The target was a DUF2470 domain-containing protein, or possibly one domain of it. Its site was a patch of strands and adjoining loops, faced by a helical minibinder of 86 residues.

Target sequence: MAHTFDDGTLRGVTGHMNNDHSDDNVLIARAFSPLADVIRAEMVTFDGEAGQWHVITADGSEDVIRVPWPGGPITERPEVRREIVALYDAACARLGVTPRPHS

Starting binder: MSELERKLEKKFERLKGRAFRAIKKVTGGDKKARKFNEDVIKFWLKAYVDGEISFEEMIENATKAIAKRYPQYAEEAEKEFKKVLQ

Co-folded model of the target and the binder:
């Protein structure tokens, strides 16, 4: 069963992604969504197996996508950041975009 | 960046400014509609400026997207876009 994170962790991670890394959300959604021309993406939740993004496409359609963590299932708070960084790097590779350095 | 890319970027930014002002006029204080309309026209305007679609296709695609989510603004947005983006 997928690990469930507490509400503070969920809000902290999704808030950070949506406020400070909104471009990363769009790249991830473009790389791993079957939908064409994603123009907006917000991280809405996650669990031990995947992150979920709400996406809007250029034709006005919207959907929620679920993207598995590249390293597989996780249970710990620091692993979430590691997997998001890995997911961002994988998205950049798939799209041919040079990733920014990570701290 | 090539000289052509620089010219296209300047054209895009100029037309985007016109489009955003038109959207502000159409949507008023409706922040959610304003943001959505801005994201939509920005995408289709980029395609037009880069030569991927025609002016008419840009207007049609943007208007269809606006109508799908904010039909109350679609007709006026279309009129304003045609006026300010030519």
């Amino acid at each position: 069963m997928a690990h469930t994170f507490d509400d503070g962790t969920l809000r902290g991670v999704t808030g950070h992604m949506n406020n400070d890394h909104s471009d990363d959300n769009v790249l991830i959604a473009r790389a791993f969504s079957p939908l064409a021309d994603v123009i907006r993406a917000e991280m809405v939740t996650f669990d031990g197996e995947a992150g979920q993004w709400h996406v809007i496409t250029a034709d006005g359609s919207e959907d929620v996508i679920r993207v598995p963590w590249p390293g597989g299932p996780i249970t710990e708070r620091p692993e979430v950041r590691r997997e998001i960084v890995a997911l961002y790097d994988a998205a950049c590779a798939r799209l041919g975009v040079t990733p920014r350095p990570h701290s | 960046m090539s000289e052509l890319e620089r010219k296209l970027e300047k054209k895009f930014e100029r037309l985007k400014g016109r489009a955003f002002r038109a959207i502000k006029k159409v949507t008023g204080g409706d922040k959610k509609a304003r943001k959505f309309n801005e994201d939509v026209i920005k995408f289709w305007l980029k395609a037009y400026v880069d030569g991927e679609i025609s002016f008419e296709e840009m207007i049609e695609n943007a208007t269809k997207a606006i109508a799908k989510r904010y039909p109350q603004y679609a007709e006026e947005a279309e009129k304003e876009f045609k006026k300010v983006l030519q």

On the target, the strands supplied Ile39, Arg40, Ile56, Gly60, Ser61 and Glu62, and the loops supplied Asp37, Ala58 and Asp59. No experiment stood behind these structures or binding outcomes; all were predictions. Each round made replacements in the baseline, the best binder up to that point.

Round 1 made p.Phe36Leu in helix 2, where phenylalanine had rested against target Ile56 and Gly60. The result was an improvement in predicted binding, and the variant became the baseline. Leucine kept only the Ile56 contact, and binder Lys68 lost its hydrogen bond to the target Asp59 backbone. A smaller aliphatic side chain may have fitted this surface better.

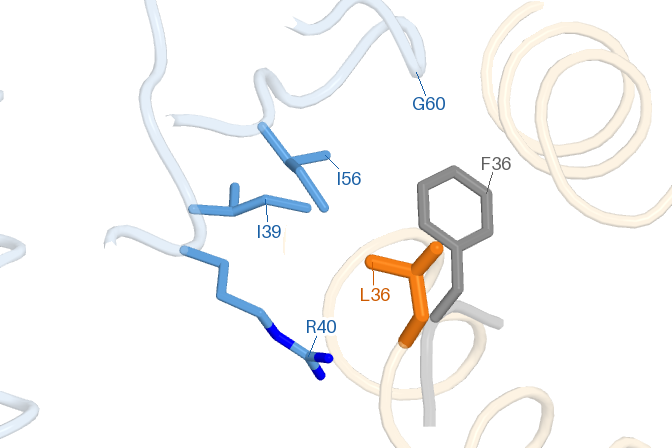
The p.Phe36Leu replacement, with the old side chain gray, the new one orange, and target Ile39, Arg40, Ile56 and Gly60 blue. The close-ups each come from a single predicted structure, whose polar contacts are dashed; the description keeps to bonds found in a majority of the models.

Round 2 examined p.Trp44Gln, p.Lys68Leu and p.Arg69Gly together. Trp44 had lain against target Ala58 and hydrogen-bonded to its backbone. In helix 3, Lys68 had contacted target Gly60 and Ser61, while Arg69 had touched target Ile56 and Gly60 and formed a salt bridge with Glu62. Predicted binding was greatly diminished. No reliable pose emerged, and the loss could not be assigned to one replacement.

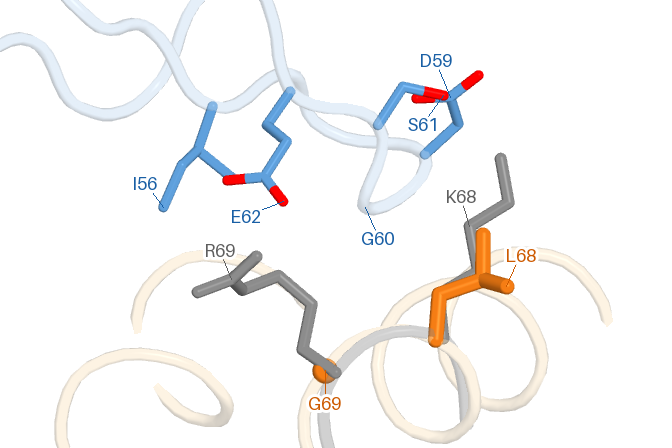
The p.Lys68Leu and p.Arg69Gly replacements, overlaid on the earlier pose, near target Ile56, Gly60, Ser61 and Glu62.

Round 3 tried p.Lys68Tyr, removing a lysine that touched target Gly60 and hydrogen-bonded to Ser61. Carrying it, the binder was expected to attach far less firmly. Its placement was uncertain; a rigid ring may have been a poor substitute for a flexible, charged chain.

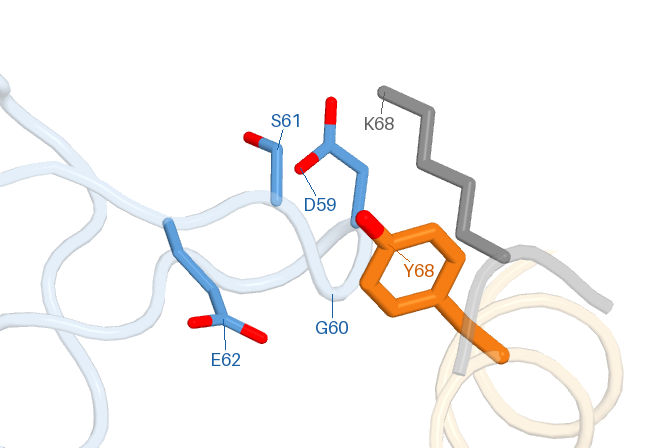
The p.Lys68Tyr replacement beside target Asp59, Gly60, Ser61 and Glu62.

Round 4 introduced p.Phe43Trp in helix 2, where phenylalanine had covered target Asp37, Ile39 and Ala58. A decline in modelled binding followed. Tryptophan met the same residues, and binder Lys68 regained its bond to the target Asp59 backbone, so the contacts did not explain the decline.

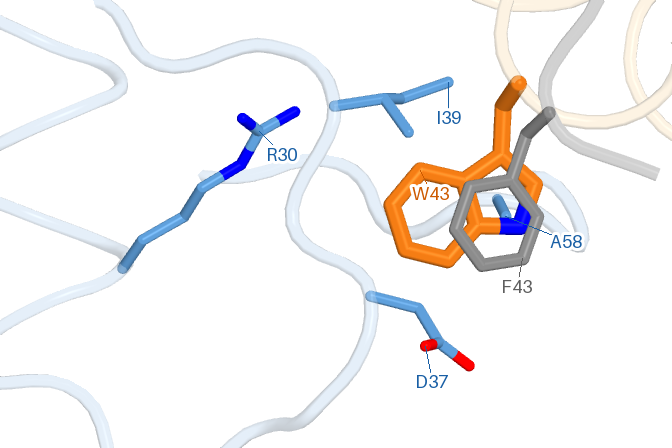
The p.Phe43Trp replacement with target Arg30, Asp37, Ile39 and Ala58.

Round 5 examined p.Leu36Trp, at the leucine resting on target Ile56. Computed binding was sharply diminished. The complex had no dependable pose, and the indole was plausibly too bulky for this position.

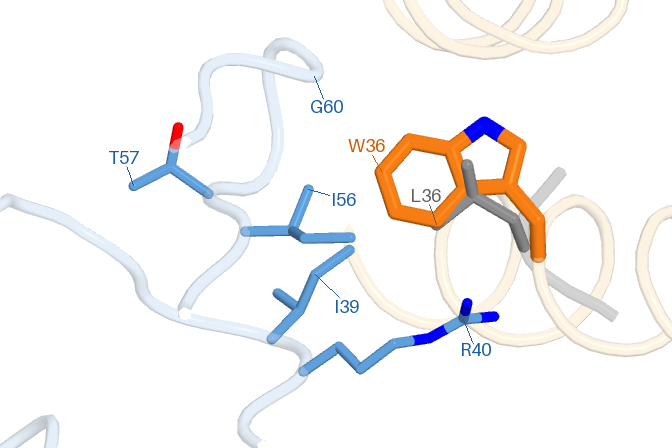
The p.Leu36Trp replacement with target Ile39, Arg40, Ile56, Thr57 and Gly60.

Round 6 changed the same neighbor of target Ile56 with p.Leu36Tyr. This binder was predicted to attach less firmly. Tyrosine only grazed target Arg40, Ile56 and Gly60, and binder Asp39 lost its salt bridge to Arg40. Aromatic rings seemed to settle here less well than leucine.

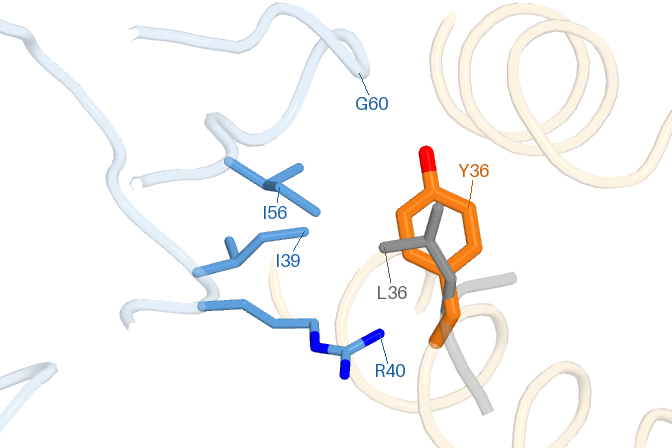
The p.Leu36Tyr replacement near target Ile39, Arg40, Ile56 and Gly60.

Round 7 introduced p.Trp44Phe, at the helix 2 tryptophan bonded to the target Ala58 backbone. It brought a large decline in predicted binding. No trustworthy pose remained, perhaps because phenylalanine lacks the indole NH that donated the hydrogen bond.

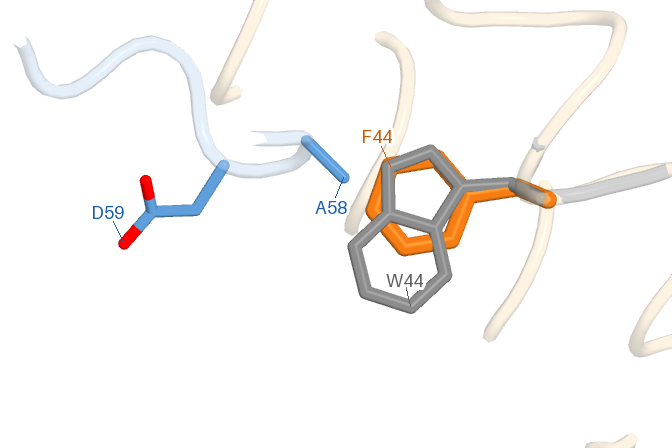
The p.Trp44Phe replacement, overlaid on the earlier pose, beside target Ala58 and Asp59.

Round 8 examined p.Asp39Glu in helix 2, where aspartate had formed a salt bridge with target Arg40. Predicted binding was enhanced, and the replacement joined the baseline. Glutamate leaned on target Ile39 instead of making the bridge. Its extra methylene may have offered packing worth more than the ion pair.

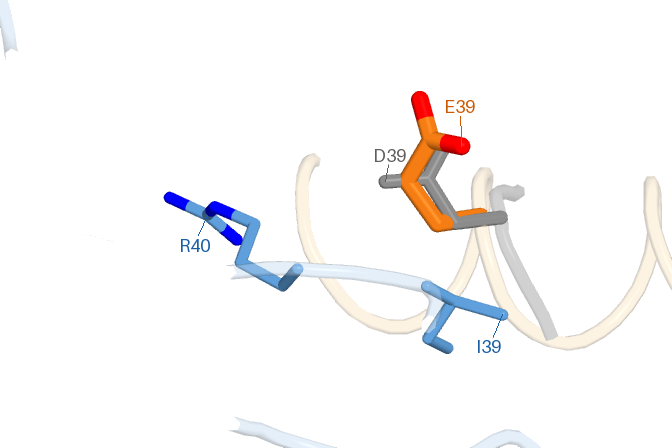
The binder's p.Asp39Glu replacement beside target Ile39 and Arg40.

Round 9 tried p.Lys68Asn, at the lysine reaching target Gly60 and Ser61. With it, the binder was expected to hold far less firmly. The pose was unresolved. With tyrosine also disfavored, lysine's flexible reach or its positive charge near acidic target residues probably mattered.

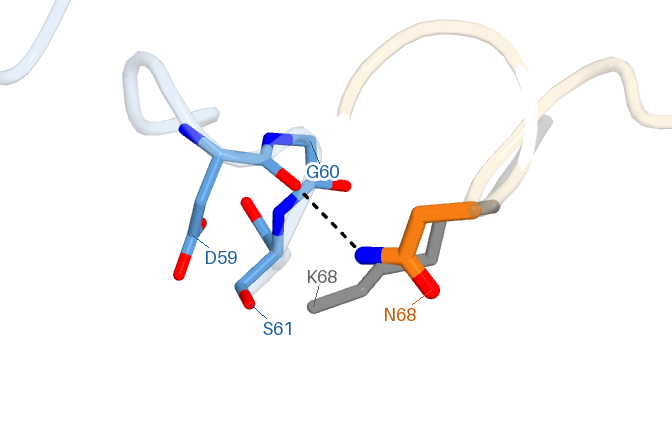
The p.Lys68Asn replacement with target Asp59, Gly60 and Ser61.

Round 10 introduced p.Trp44Met, removing the ring that lay on target Ala58 and bonded to its backbone. The outcome was a steep decline in computed binding. The binder could not be placed reliably. As with phenylalanine, hydrophobic character alone appeared insufficient.

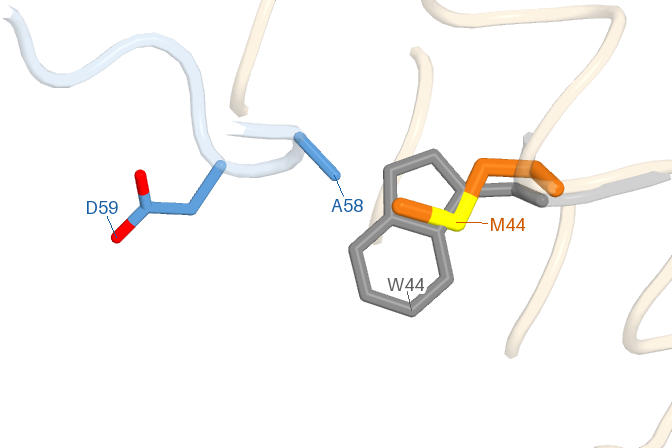
The p.Trp44Met replacement, overlaid on the earlier pose, near target Ala58 and Asp59.

Round 11 examined p.Lys35Pro, p.Tyr48Glu and p.Arg69Leu. In helix 2, Lys35 had brushed target Arg40 and Tyr48 had made no lasting target contact; Arg69 had engaged target Ile56, Gly60 and Glu62. Modelled binding was greatly diminished. There was no credible pose to show which change was responsible.

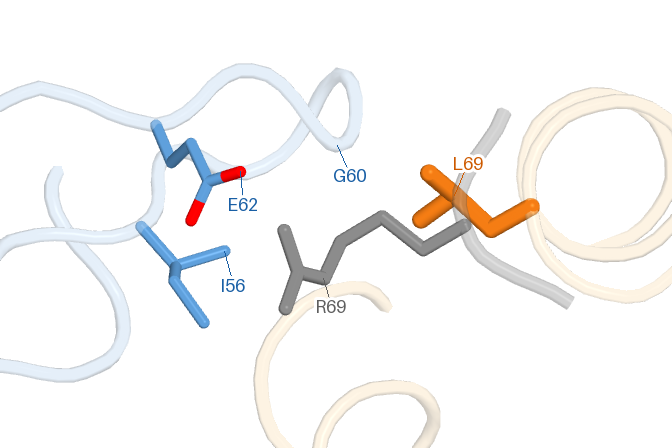
The p.Arg69Leu replacement, overlaid on the earlier pose, with target Ile56, Gly60 and Glu62.

Round 12 isolated p.Lys35Pro, at the lysine that skimmed target Arg40. The binder was predicted to attach about as firmly as before, and the baseline stayed unchanged. Proline also just reached Arg40. Although it often disturbs helices, it seemed tolerated here on its own.

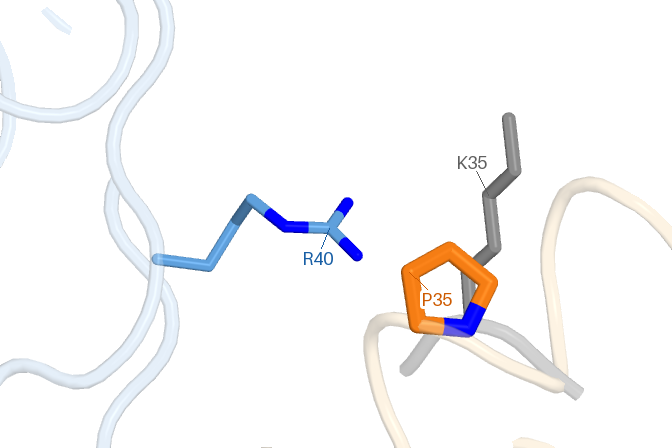
The p.Lys35Pro replacement beside target Arg40.

Round 13 introduced p.Val40Ile, p.Phe43Tyr and p.Ala65Val. Binder Val40 had lightly touched target Ile39 and Ala58, Phe43 had covered both along with Asp37, and Ala65 in helix 3 had sat against target Asp59. Together they gave a large decline in predicted binding. No pose was dependable. Each side chain grew, so crowding was possible, but none was tested alone.

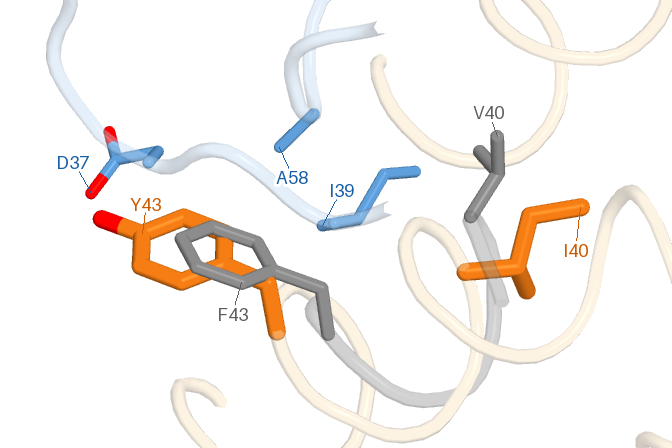
The p.Phe43Tyr and p.Val40Ile replacements, overlaid on the earlier pose, near target Asp37, Ile39 and Ala58.

Round 14 re-examined p.Leu36Tyr on the baseline now carrying Glu39, where leucine still met target Ile56. Computed binding was strongly diminished. Tyrosine again made only glancing contact with target Arg40, Ile56 and Gly60, and binder Arg69 came away from Ile56, suggesting that the ring disturbed nearby packing.

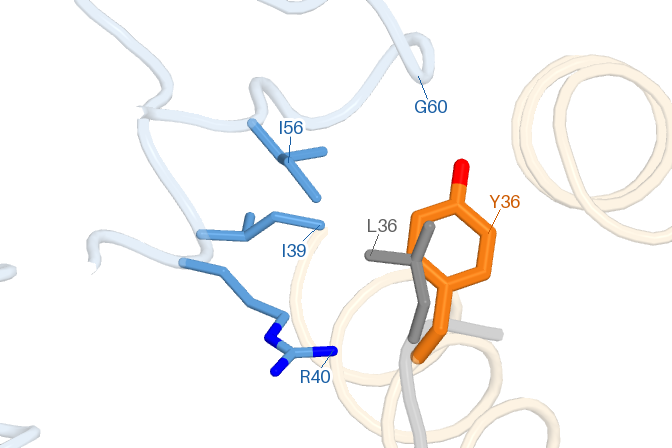
The p.Leu36Tyr replacement with target Ile39, Arg40, Ile56 and Gly60.

Round 15 repeated p.Trp44Phe on that baseline, where tryptophan still bonded to the target Ala58 backbone. Carrying it, the binder was expected to attach much less firmly. Phenylalanine found no consistent contact with the target, supporting the idea that the indole served as an anchor.

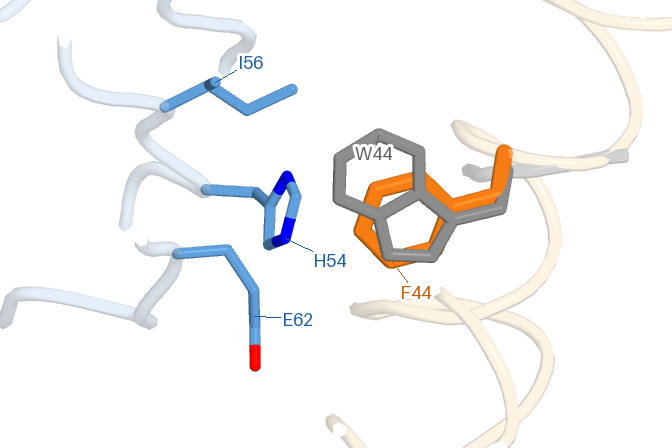
The p.Trp44Phe replacement, with the old binder overlaid on the new pose, and target His54, Ile56 and Glu62.

Round 16 introduced p.Leu8Arg, p.Asp50Asn and p.Arg69Leu. Leu8 in helix 1 and Asp50 in helix 2 had lacked stable target contacts, while Arg69 had touched target Ile56 and Gly60 and paired with Glu62. The result was an improvement in predicted binding, and all three entered the baseline. Leu69 lay against the same target residues without the salt bridge, and Arg8 and Asn50 stayed off the interface. Binder Leu36 gained contact with target Arg40, while Lys68 lost its bond to target Ser61. Nonpolar packing by Leu69 may have helped, but its share was not isolated.

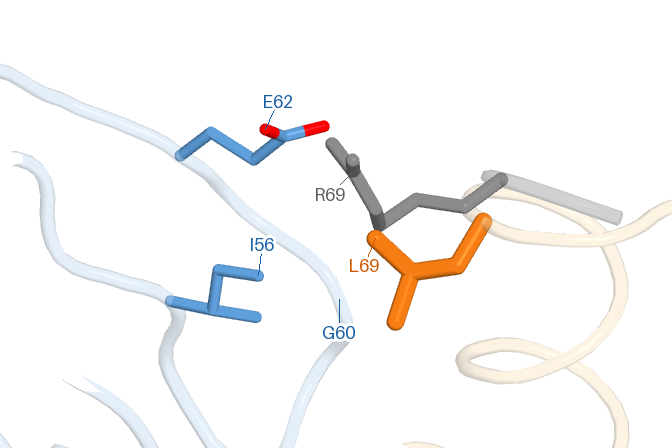
The p.Arg69Leu replacement beside target Ile56, Gly60 and Glu62.

Round 17 examined p.Lys7Arg in helix 1 with p.Lys35Pro and p.Tyr48Glu, all at positions without persistent target contact. Modelled binding was greatly diminished. No reliable pose formed, and direct contacts offered no explanation. Round 11 had shared the latter two replacements, and proline alone had been neutral, so Glu48, alone or with Pro35, may have unsettled helix 2.

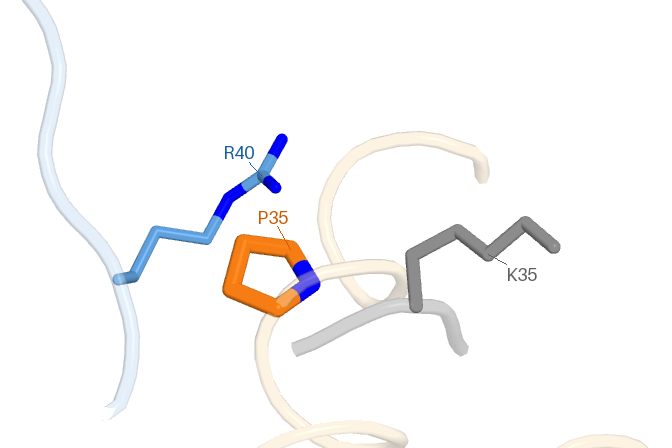
The p.Lys35Pro replacement, overlaid on the earlier pose, near target Arg40.

The best design came from round 16 and carried p.Leu8Arg, p.Phe36Leu, p.Asp39Glu, p.Asp50Asn and p.Arg69Leu. Its predicted binding was far better than that of the starting binder, and its interface was modelled with confidence.

Final binder: MSELERKREKKFERLKGRAFRAIKKVTGGDKKARKLNEEVIKFWLKAYVNGEISFEEMIENATKAIAKLYPQYAEEAEKEFKKVLQ

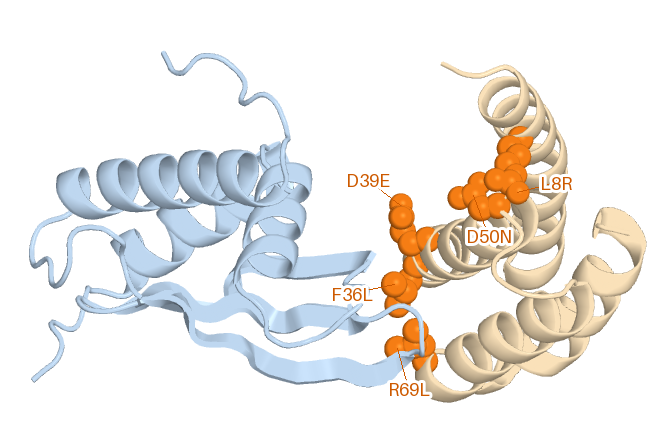
The whole final complex, with the target pale blue, the binder pale orange, and side chains that differ from the start as orange spheres.

The predictions favored a binder that met this target with helices 2 and 3. Position 44 needed tryptophan, lying on target Ala58 and bonding to its backbone. Position 68 needed lysine, which in the final model touched target Gly60 and bonded to the Asp59 backbone. Phenylalanine at 43 suited target Asp37, Ile39 and Ala58, leucine at 36 suited target Arg40 and Ile56, and glutamate at 39 suited target Ile39. Small binder residues Val40 and Ala65 met target Ile39 and Asp59 respectively, and Leu69 covered target Ile56, Gly60 and Glu62, though these three positions were only varied in combinations.

The salt bridges to target Arg40 and Glu62 appeared dispensable. The predictions argued against aromatic rings at binder position 36, tryptophan at 43, any tested substitute for Trp44 or Lys68, and combining Pro35 with Glu48.